# A nanobody against the UPF0248 protein HWN66_08020

A tryptophan on a strand near the C-terminus is the most distinctive residue of this site, which also takes in an N-terminal helix and the chain's tail. The target is the UPF0248 protein HWN66_08020 from a Candidatus Helarchaeota archaeon, and the binder is a 125-residue nanobody. Every structure and outcome here is computed, not measured.

Target sequence: MPESLIRKLLNRMKWDSKENISDYEITFLHRGIEPSNLKTYPADLIKEIKISYLLFMTEDQEEIVIPFHRIRRIYNKKTNQIIWEKQIE

Starting nanobody: QVQLQESGGGLVQAGGSLRLSCAASGRTFSNNPIGWFRQAPGKEREFVAAITWIDDNPKYVDSVKGRFTISRDNSKNTVYLEMNSLKPEDTAVYYCGATPVLRDDQSRTSYYDYWGQGTQVTVSS

Numbering is sequential along each chain, not by an antibody scheme. All changes are to the binder. At the start, its CDR2 meets the helix, while CDR3 runs along the strand and tail. Each mutant is made from the current lead, the best design so far, and compared with it.

## 1. Aspartate 105 to threonine

Binder Asp105 rests against Gln87 in the target's tail and hydrogen-bonds to it through its own backbone. Computed against the starting design, threonine is flat for binding and is not kept. It also hydrogen-bonds to Gln87, while binder Asp104 gains a salt bridge to target Lys86 and binder Ile54 loses target Leu5. These shifts may cancel.

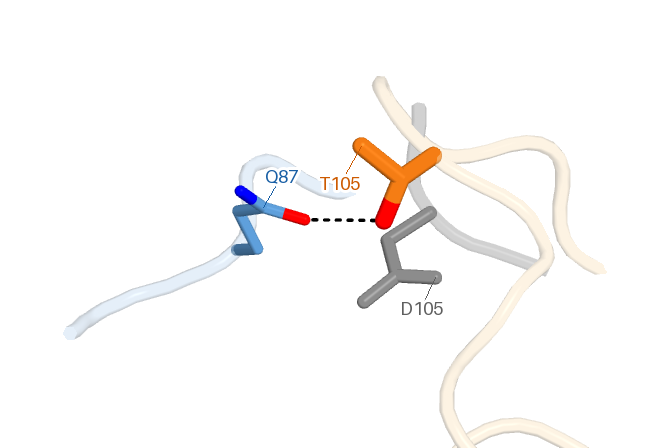
Aspartate 105 to threonine beside target Gln87, with the old side chain gray, the new one orange and target residues blue. Throughout, dashed lines are the polar contacts of just the one model drawn; the description keeps to bonds found in a majority of the models.

## 2. Valine 101 to tyrosine

Binder Val101 lies against Ile82 and Trp84 on the target strand. The predicted consequence is weakened binding, so valine stays. The mutant has no reliable pose, perhaps because a phenol ring needs more room than this spot offers.

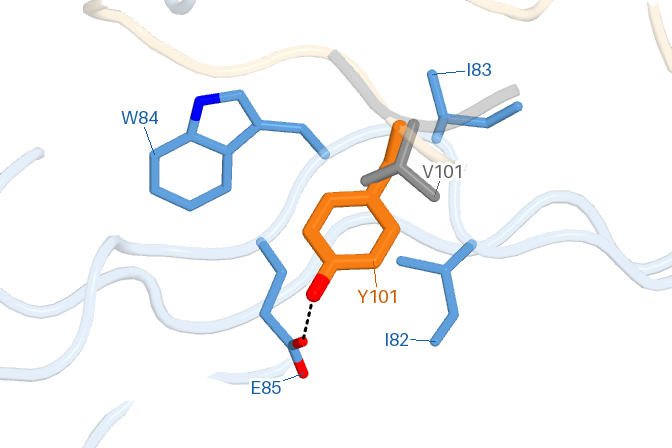
Valine 101 to tyrosine, with target Ile82, Ile83, Trp84 and Glu85.

## 3. Valine 101 to leucine, leucine 102 to glycine, tyrosine 111 to histidine

Next to Val101, binder Leu102 contacts target Leu5, Leu9 and Trp84, and its backbone pairs with that of Ile83 and Glu85. Binder Tyr111 only grazes target Gln87 and Ile88. This mutant is predicted to lose affinity and is dropped. It cannot be placed with confidence. Removing the side chain that spans helix and strand is a plausible cause, but the changes are not separated.

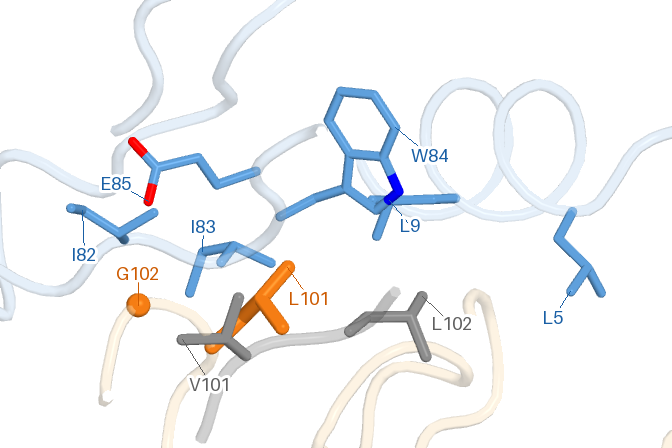
Valine 101 to leucine and leucine 102 to glycine, with target Leu5, Leu9 and Ile82 through Glu85.

## 4. Leucine 102 to tryptophan

Binder Leu102 sits among the target's helix leucines and Trp84. Computed against the current lead, tryptophan is negative for binding, and leucine remains. No dependable pose emerges. An indole may be too large to fit while the backbones stay paired.

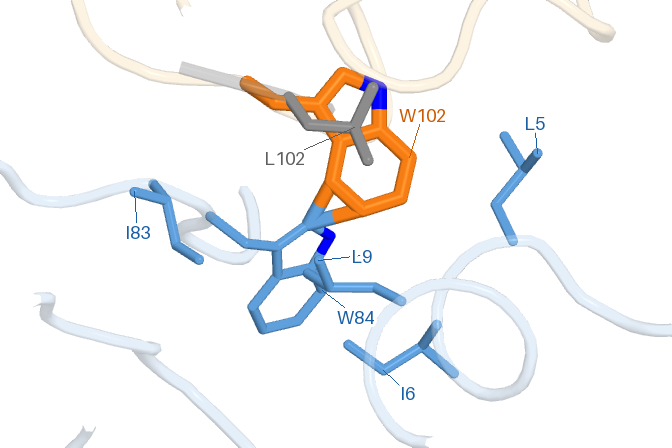
Leucine 102 to tryptophan, with target Leu5, Ile6, Leu9, Ile83 and Trp84.

## 5. Threonine 52 to asparagine

Binder Thr52, in CDR2, has no consistent contact with the target. The modelled consequence is strengthened binding, and this mutant becomes the current lead. Asn52 just brushes target Leu5, and binder Asp105 loses its backbone hydrogen bond to Gln87. These contacts do not explain the gain.

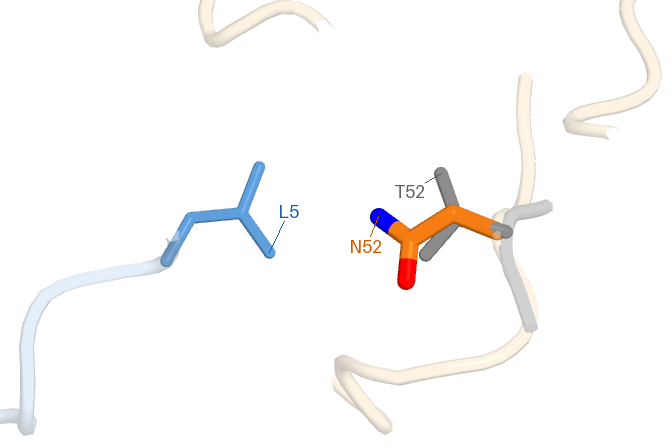
Threonine 52 to asparagine near target Leu5.

## 6. Isoleucine 54 to phenylalanine

Binder Ile54 nestles against Leu5, Lys8, Leu9 and Arg12 on the target helix. The phenylalanine mutant is expected to lose much of its affinity and is discarded. Its placement is uncertain, suggesting that a rigid ring fits poorly among these leucines and long basic side chains.

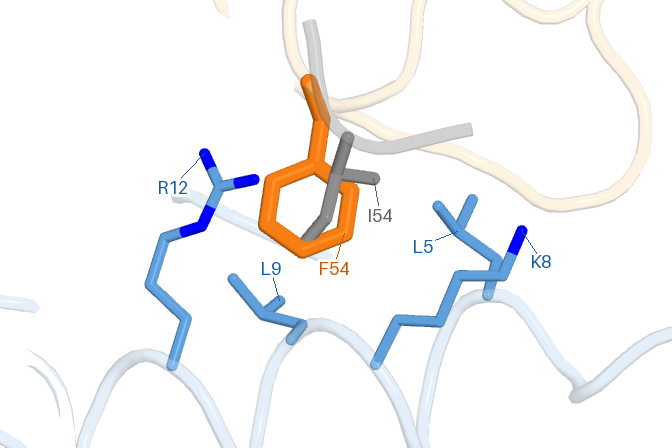
Isoleucine 54 to phenylalanine, with target Leu5, Lys8, Leu9 and Arg12.

## 7. Leucine 102 to phenylalanine

Binder Leu102 still links target Leu5 and Leu9 to Trp84. Computed against the current lead, phenylalanine is strongly negative for binding and is not adopted. Again there is no trustworthy pose. Even a smaller ring seems unsuitable, so hydrophobicity alone is probably not enough.

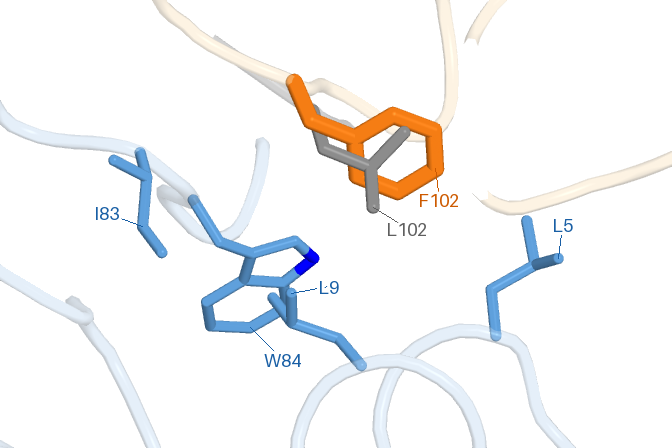
Leucine 102 to phenylalanine, with target Leu5, Leu9, Ile83 and Trp84.

## 8. Aspartate 55 to glutamate

Binder Asp55 forms a salt bridge with target Lys8. The predicted consequence of lengthening it is weakened binding, so aspartate stays. Glu55 leans on target Leu5 and gives up the bridge, although binder Asp105 regains its bond to Gln87. The extra methylene probably puts the charge in the wrong place.

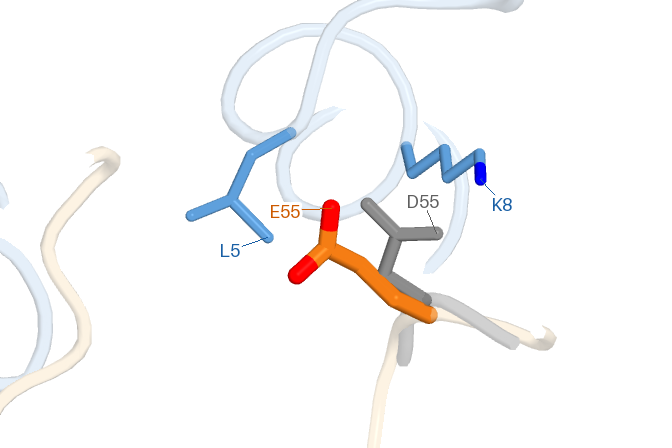
Aspartate 55 to glutamate, with target Leu5 and Lys8.

## 9. Isoleucine 54 to leucine

Binder Ile54 covers the helix face made by target Leu5, Lys8, Leu9 and Arg12. The leucine mutant is predicted to gain affinity and takes over as the current lead. Leu54 keeps those contacts, and its backbone now hydrogen-bonds to Arg12. Moving the branch outward may let the loop settle better against the helix.

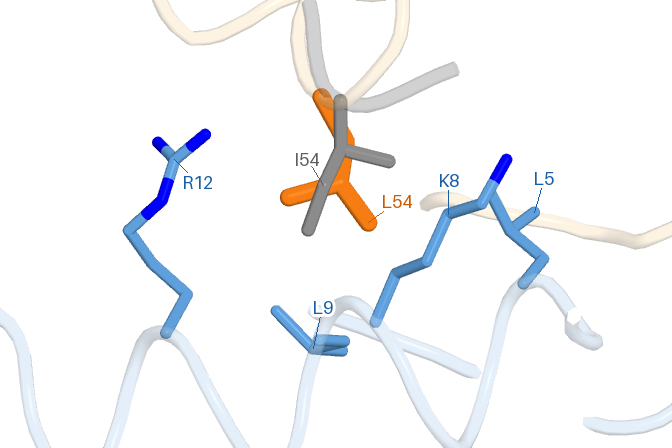
Isoleucine 54 to leucine, with target Leu5, Lys8, Leu9 and Arg12.

## 10. Aspartate 55 to glycine, valine 101 to isoleucine, arginine 103 to proline

Binder Asp55 and Arg103 form salt bridges with target Lys8 and Glu85 respectively, while binder Val101 touches Ile82, Trp84 and Glu85. Computed against the current lead, the combination is strongly negative for binding and is dropped. No convincing pose is found. Both charged partners are gone and proline could distort the paired backbone, but no single change can be blamed.

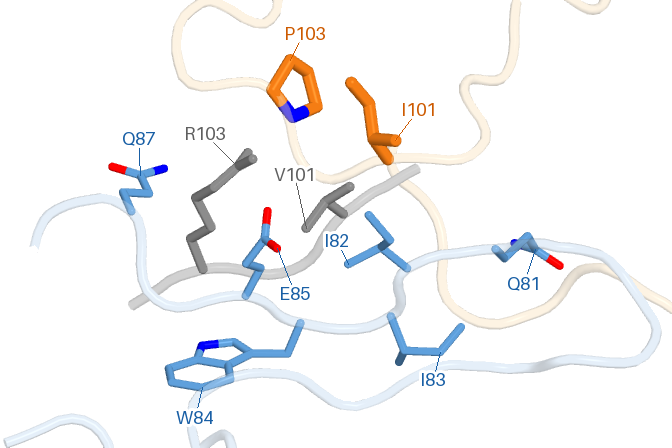
Valine 101 to isoleucine and arginine 103 to proline, with target Gln81 through Glu85 and Gln87.

## 11. Leucine 102 to tryptophan

In the lead carrying Asn52 and Leu54, binder Leu102 retains its contacts with target Leu5, Leu9 and Trp84. The modelled consequence of tryptophan is greatly weakened binding, and the lead stands. The pose is again unreliable, so the CDR2 changes apparently make no room for an indole.

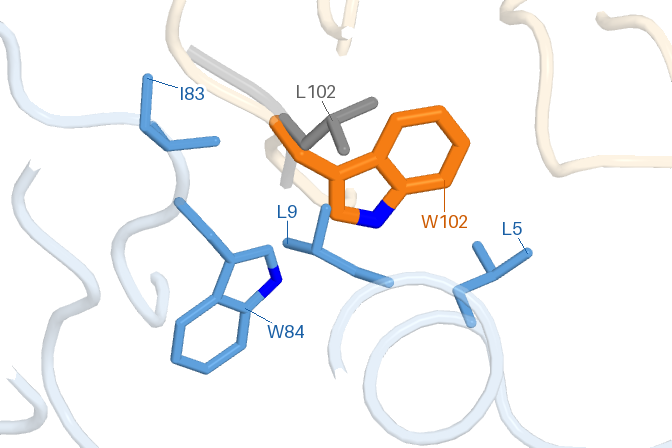
Leucine 102 to tryptophan, with target Leu5, Leu9, Ile83 and Trp84.

## 12. Tryptophan 53 to alanine, leucine 102 to phenylalanine, arginine 108 to glutamine

Binder Trp53 touches target Leu9, binder Leu102 spans helix and strand, and binder Arg108 now forms a salt bridge with target Glu89. This mutant is expected to lose affinity heavily and is set aside. It has no well-defined pose. Phe102 alone was very costly in mutant 7, so little can be learned about the other changes.

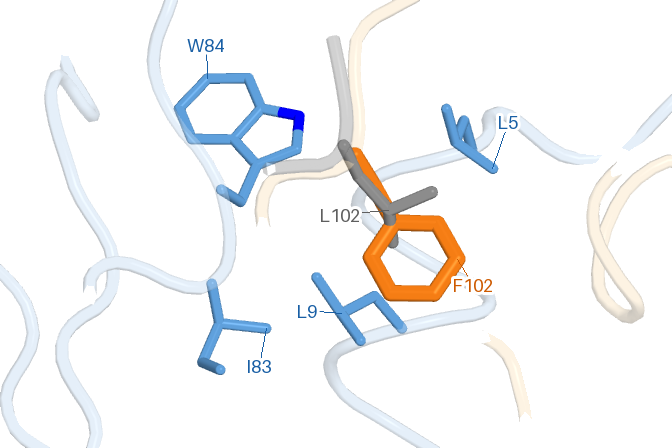
Leucine 102 to phenylalanine, with target Leu5, Leu9, Ile83 and Trp84.

## 13. Proline 33 to valine, valine 101 to isoleucine, aspartate 105 to isoleucine

Binder Pro33, in CDR1, makes no lasting target contact. Binder Val101 meets target Ile82, Trp84 and Glu85, and binder Asp105 meets Gln87. Computed against the current lead, the combination is strongly positive for binding, and all three changes are carried forward.

Each position keeps the same partners, with Val33 still having none, and binder Tyr111 now settles against target Gln87. The isoleucines may offer fuller nonpolar contact and valine may adjust CDR1, but the credit cannot be divided.

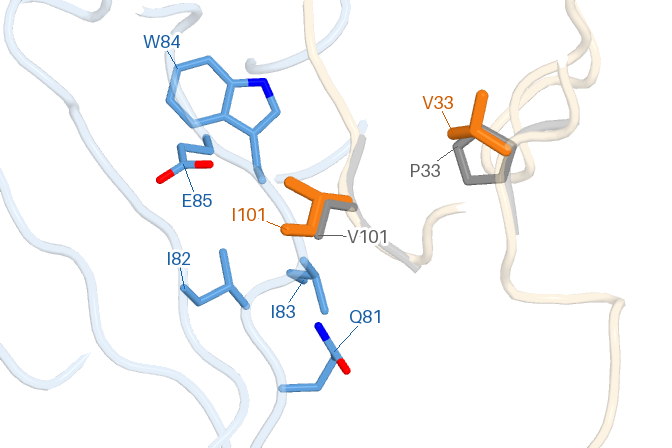
Valine 101 to isoleucine and proline 33 to valine, with target Gln81 through Glu85.

## 14. Tyrosine 111 to histidine

Binder Tyr111 rests on target Gln87. The predicted consequence of histidine is preserved binding, and the lead is unchanged. His111 hydrogen-bonds to Gln87, which binder Arg108 now also touches. At this edge, a polar contact seems about as useful as packing.

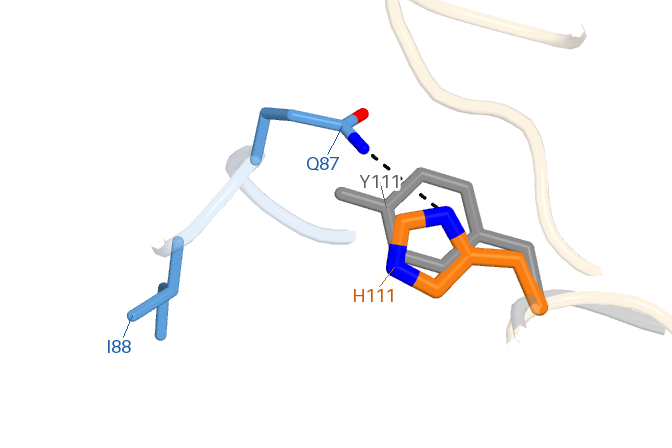
Tyrosine 111 to histidine, with target Gln87 and Ile88.

## 15. Leucine 54 to isoleucine, isoleucine 101 to valine, isoleucine 105 to aspartate

These changes restore starting residues where binder Leu54 meets the target helix, Ile101 the strand and Ile105 the tail. The mutant is predicted to lose affinity and is not kept. Position 54 loses its hydrogen bond to target Arg12, Val101 keeps the same partners, and Asp105 regains a backbone bond to Gln87. The loss agrees with mutant 9, though the other reversions may contribute.

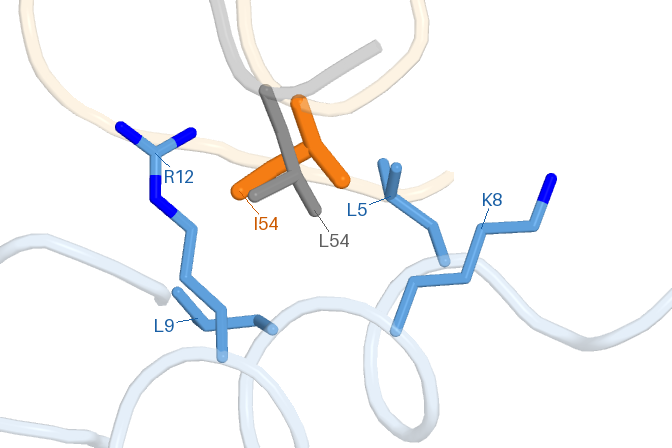
Leucine 54 to isoleucine, with target Leu5, Lys8, Leu9 and Arg12.

## 16. Leucine 102 to serine

Binder Leu102 occupies the space between target Leu5, Leu9 and Trp84. Computed against the current lead, serine is strongly negative for binding, so leucine stays. The mutant cannot be positioned reliably. A small polar side chain probably leaves this hydrophobic space unfilled, just as the rings seem to crowd it.

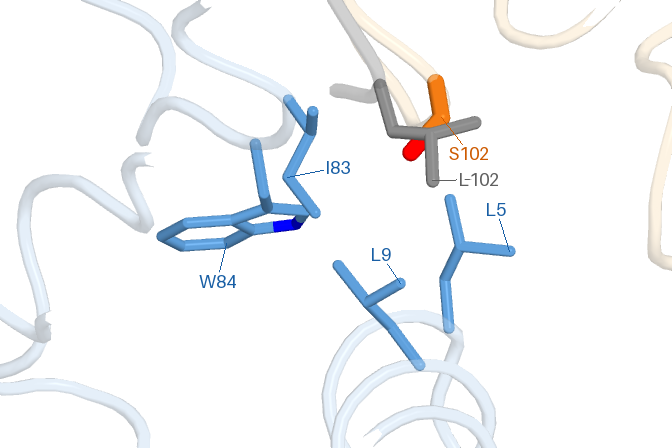
Leucine 102 to serine, laid onto the earlier design's pose, with target Leu5, Leu9, Ile83 and Trp84.

## 17. Isoleucine 101 to leucine

Binder Ile101 lies along target Ile82, Trp84 and Glu85. The modelled consequence is greatly weakened binding, and isoleucine is retained. No credible pose remains, although the residues are isomers. Valine and isoleucine both branch at the beta carbon, unlike leucine and tyrosine, and that shape probably favors the extended backbone needed for strand pairing.

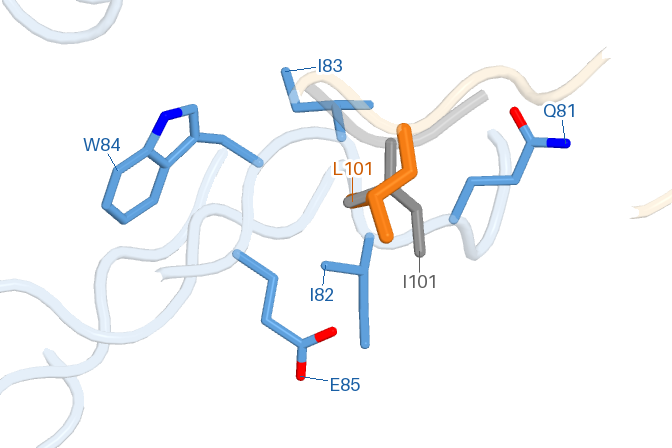
Isoleucine 101 to leucine, with target Gln81 through Glu85.

## 18. Aspartate 104 to tyrosine

Binder Asp104 makes only glancing contact with target Leu5 and Gln87. The tyrosine mutant is expected to suffer a large loss of affinity and is discarded. Tyr104 merely skims target Trp84 and Gln87. The contacts do not account for such a drop, though aspartate may help shape CDR3.

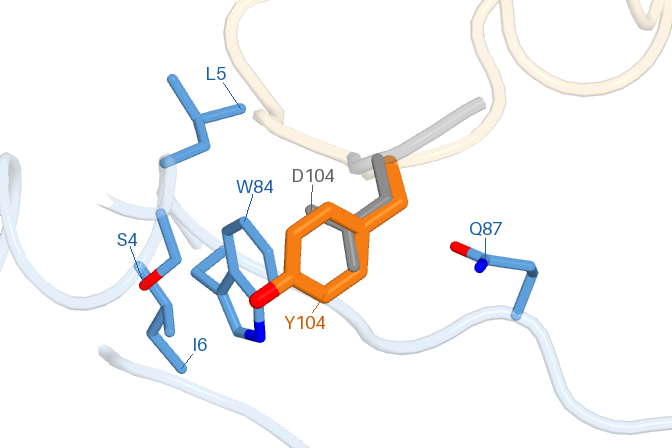
Aspartate 104 to tyrosine, with target Ser4, Leu5, Ile6, Trp84 and Gln87.

## 19. Tyrosine 111 to phenylalanine

The side chain of binder Tyr111 lies against target Gln87. Computed against the current lead, phenylalanine is flat for binding, and tyrosine stays. Phe111 has only a faint contact with Gln87, suggesting that neither the hydroxyl nor close packing matters much here.

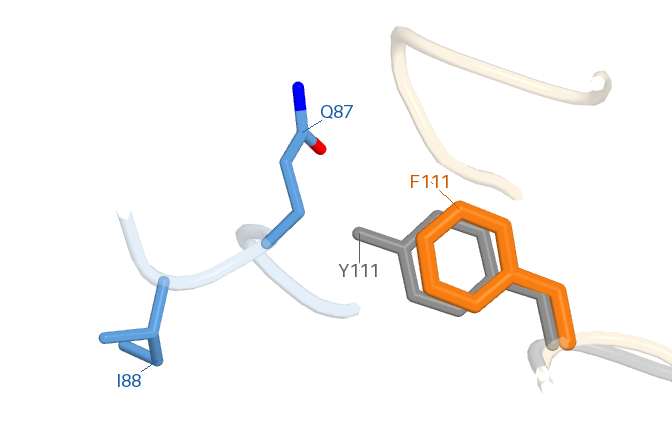
Tyrosine 111 to phenylalanine, with target Gln87 and Ile88.

## The resulting design

The best design overall is mutant 13, which carries Val33, Asn52, Leu54, Ile101 and Ile105. Its interface is confidently modelled, and it is predicted to bind far better than the starting nanobody.

Final sequence: QVQLQESGGGLVQAGGSLRLSCAASGRTFSNNVIGWFRQAPGKEREFVAAINWLDDNPKYVDSVKGRFTISRDNSKNTVYLEMNSLKPEDTAVYYCGATPILRDIQSRTSYYDYWGQGTQVTVSS

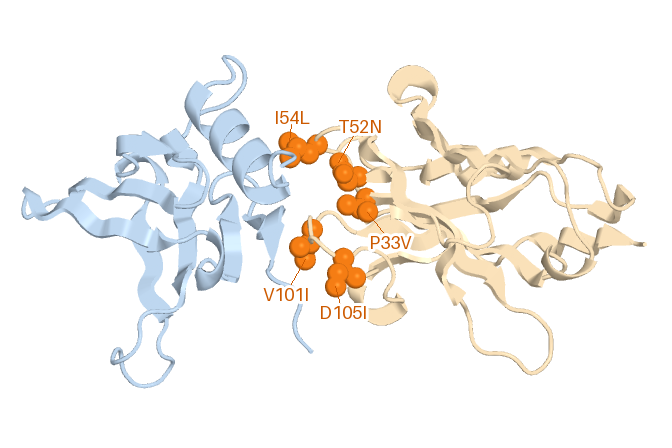
The whole final complex, with the target pale blue, the binder pale orange and side chains that differ from the start as orange spheres.

## What this target wants

The predictions favor a CDR3 that pairs its backbone with target Ile83 and Glu85 and sets binder Leu102 among Leu5, Leu9 and Trp84. Beside it, position 101 needs a beta-branched side chain against target Ile82 and Trp84, with isoleucine in the best design. On the helix, they favor leucine at binder position 54 and the short Asp55 opposite target Lys8.

Binder Arg103 pairs with target Glu85, Pro100 touches Gln81, and Arg108 bonds to the backbone of Ile88, but none is tested alone. Binder Asn52 helps for unclear reasons, while Val33 and Ile105 are supported only in combination. The edge near target Gln87 looks tolerant, accepting threonine for aspartate at binder position 105 and histidine or phenylalanine at 111.

The predictions disfavor the aromatic rings tried at binder positions 54, 101, 102 and 104, as well as leucine at 101, serine at 102 and glutamate at 55. At the core of this site, they favor aliphatic side chains of closely matched shape over added bulk.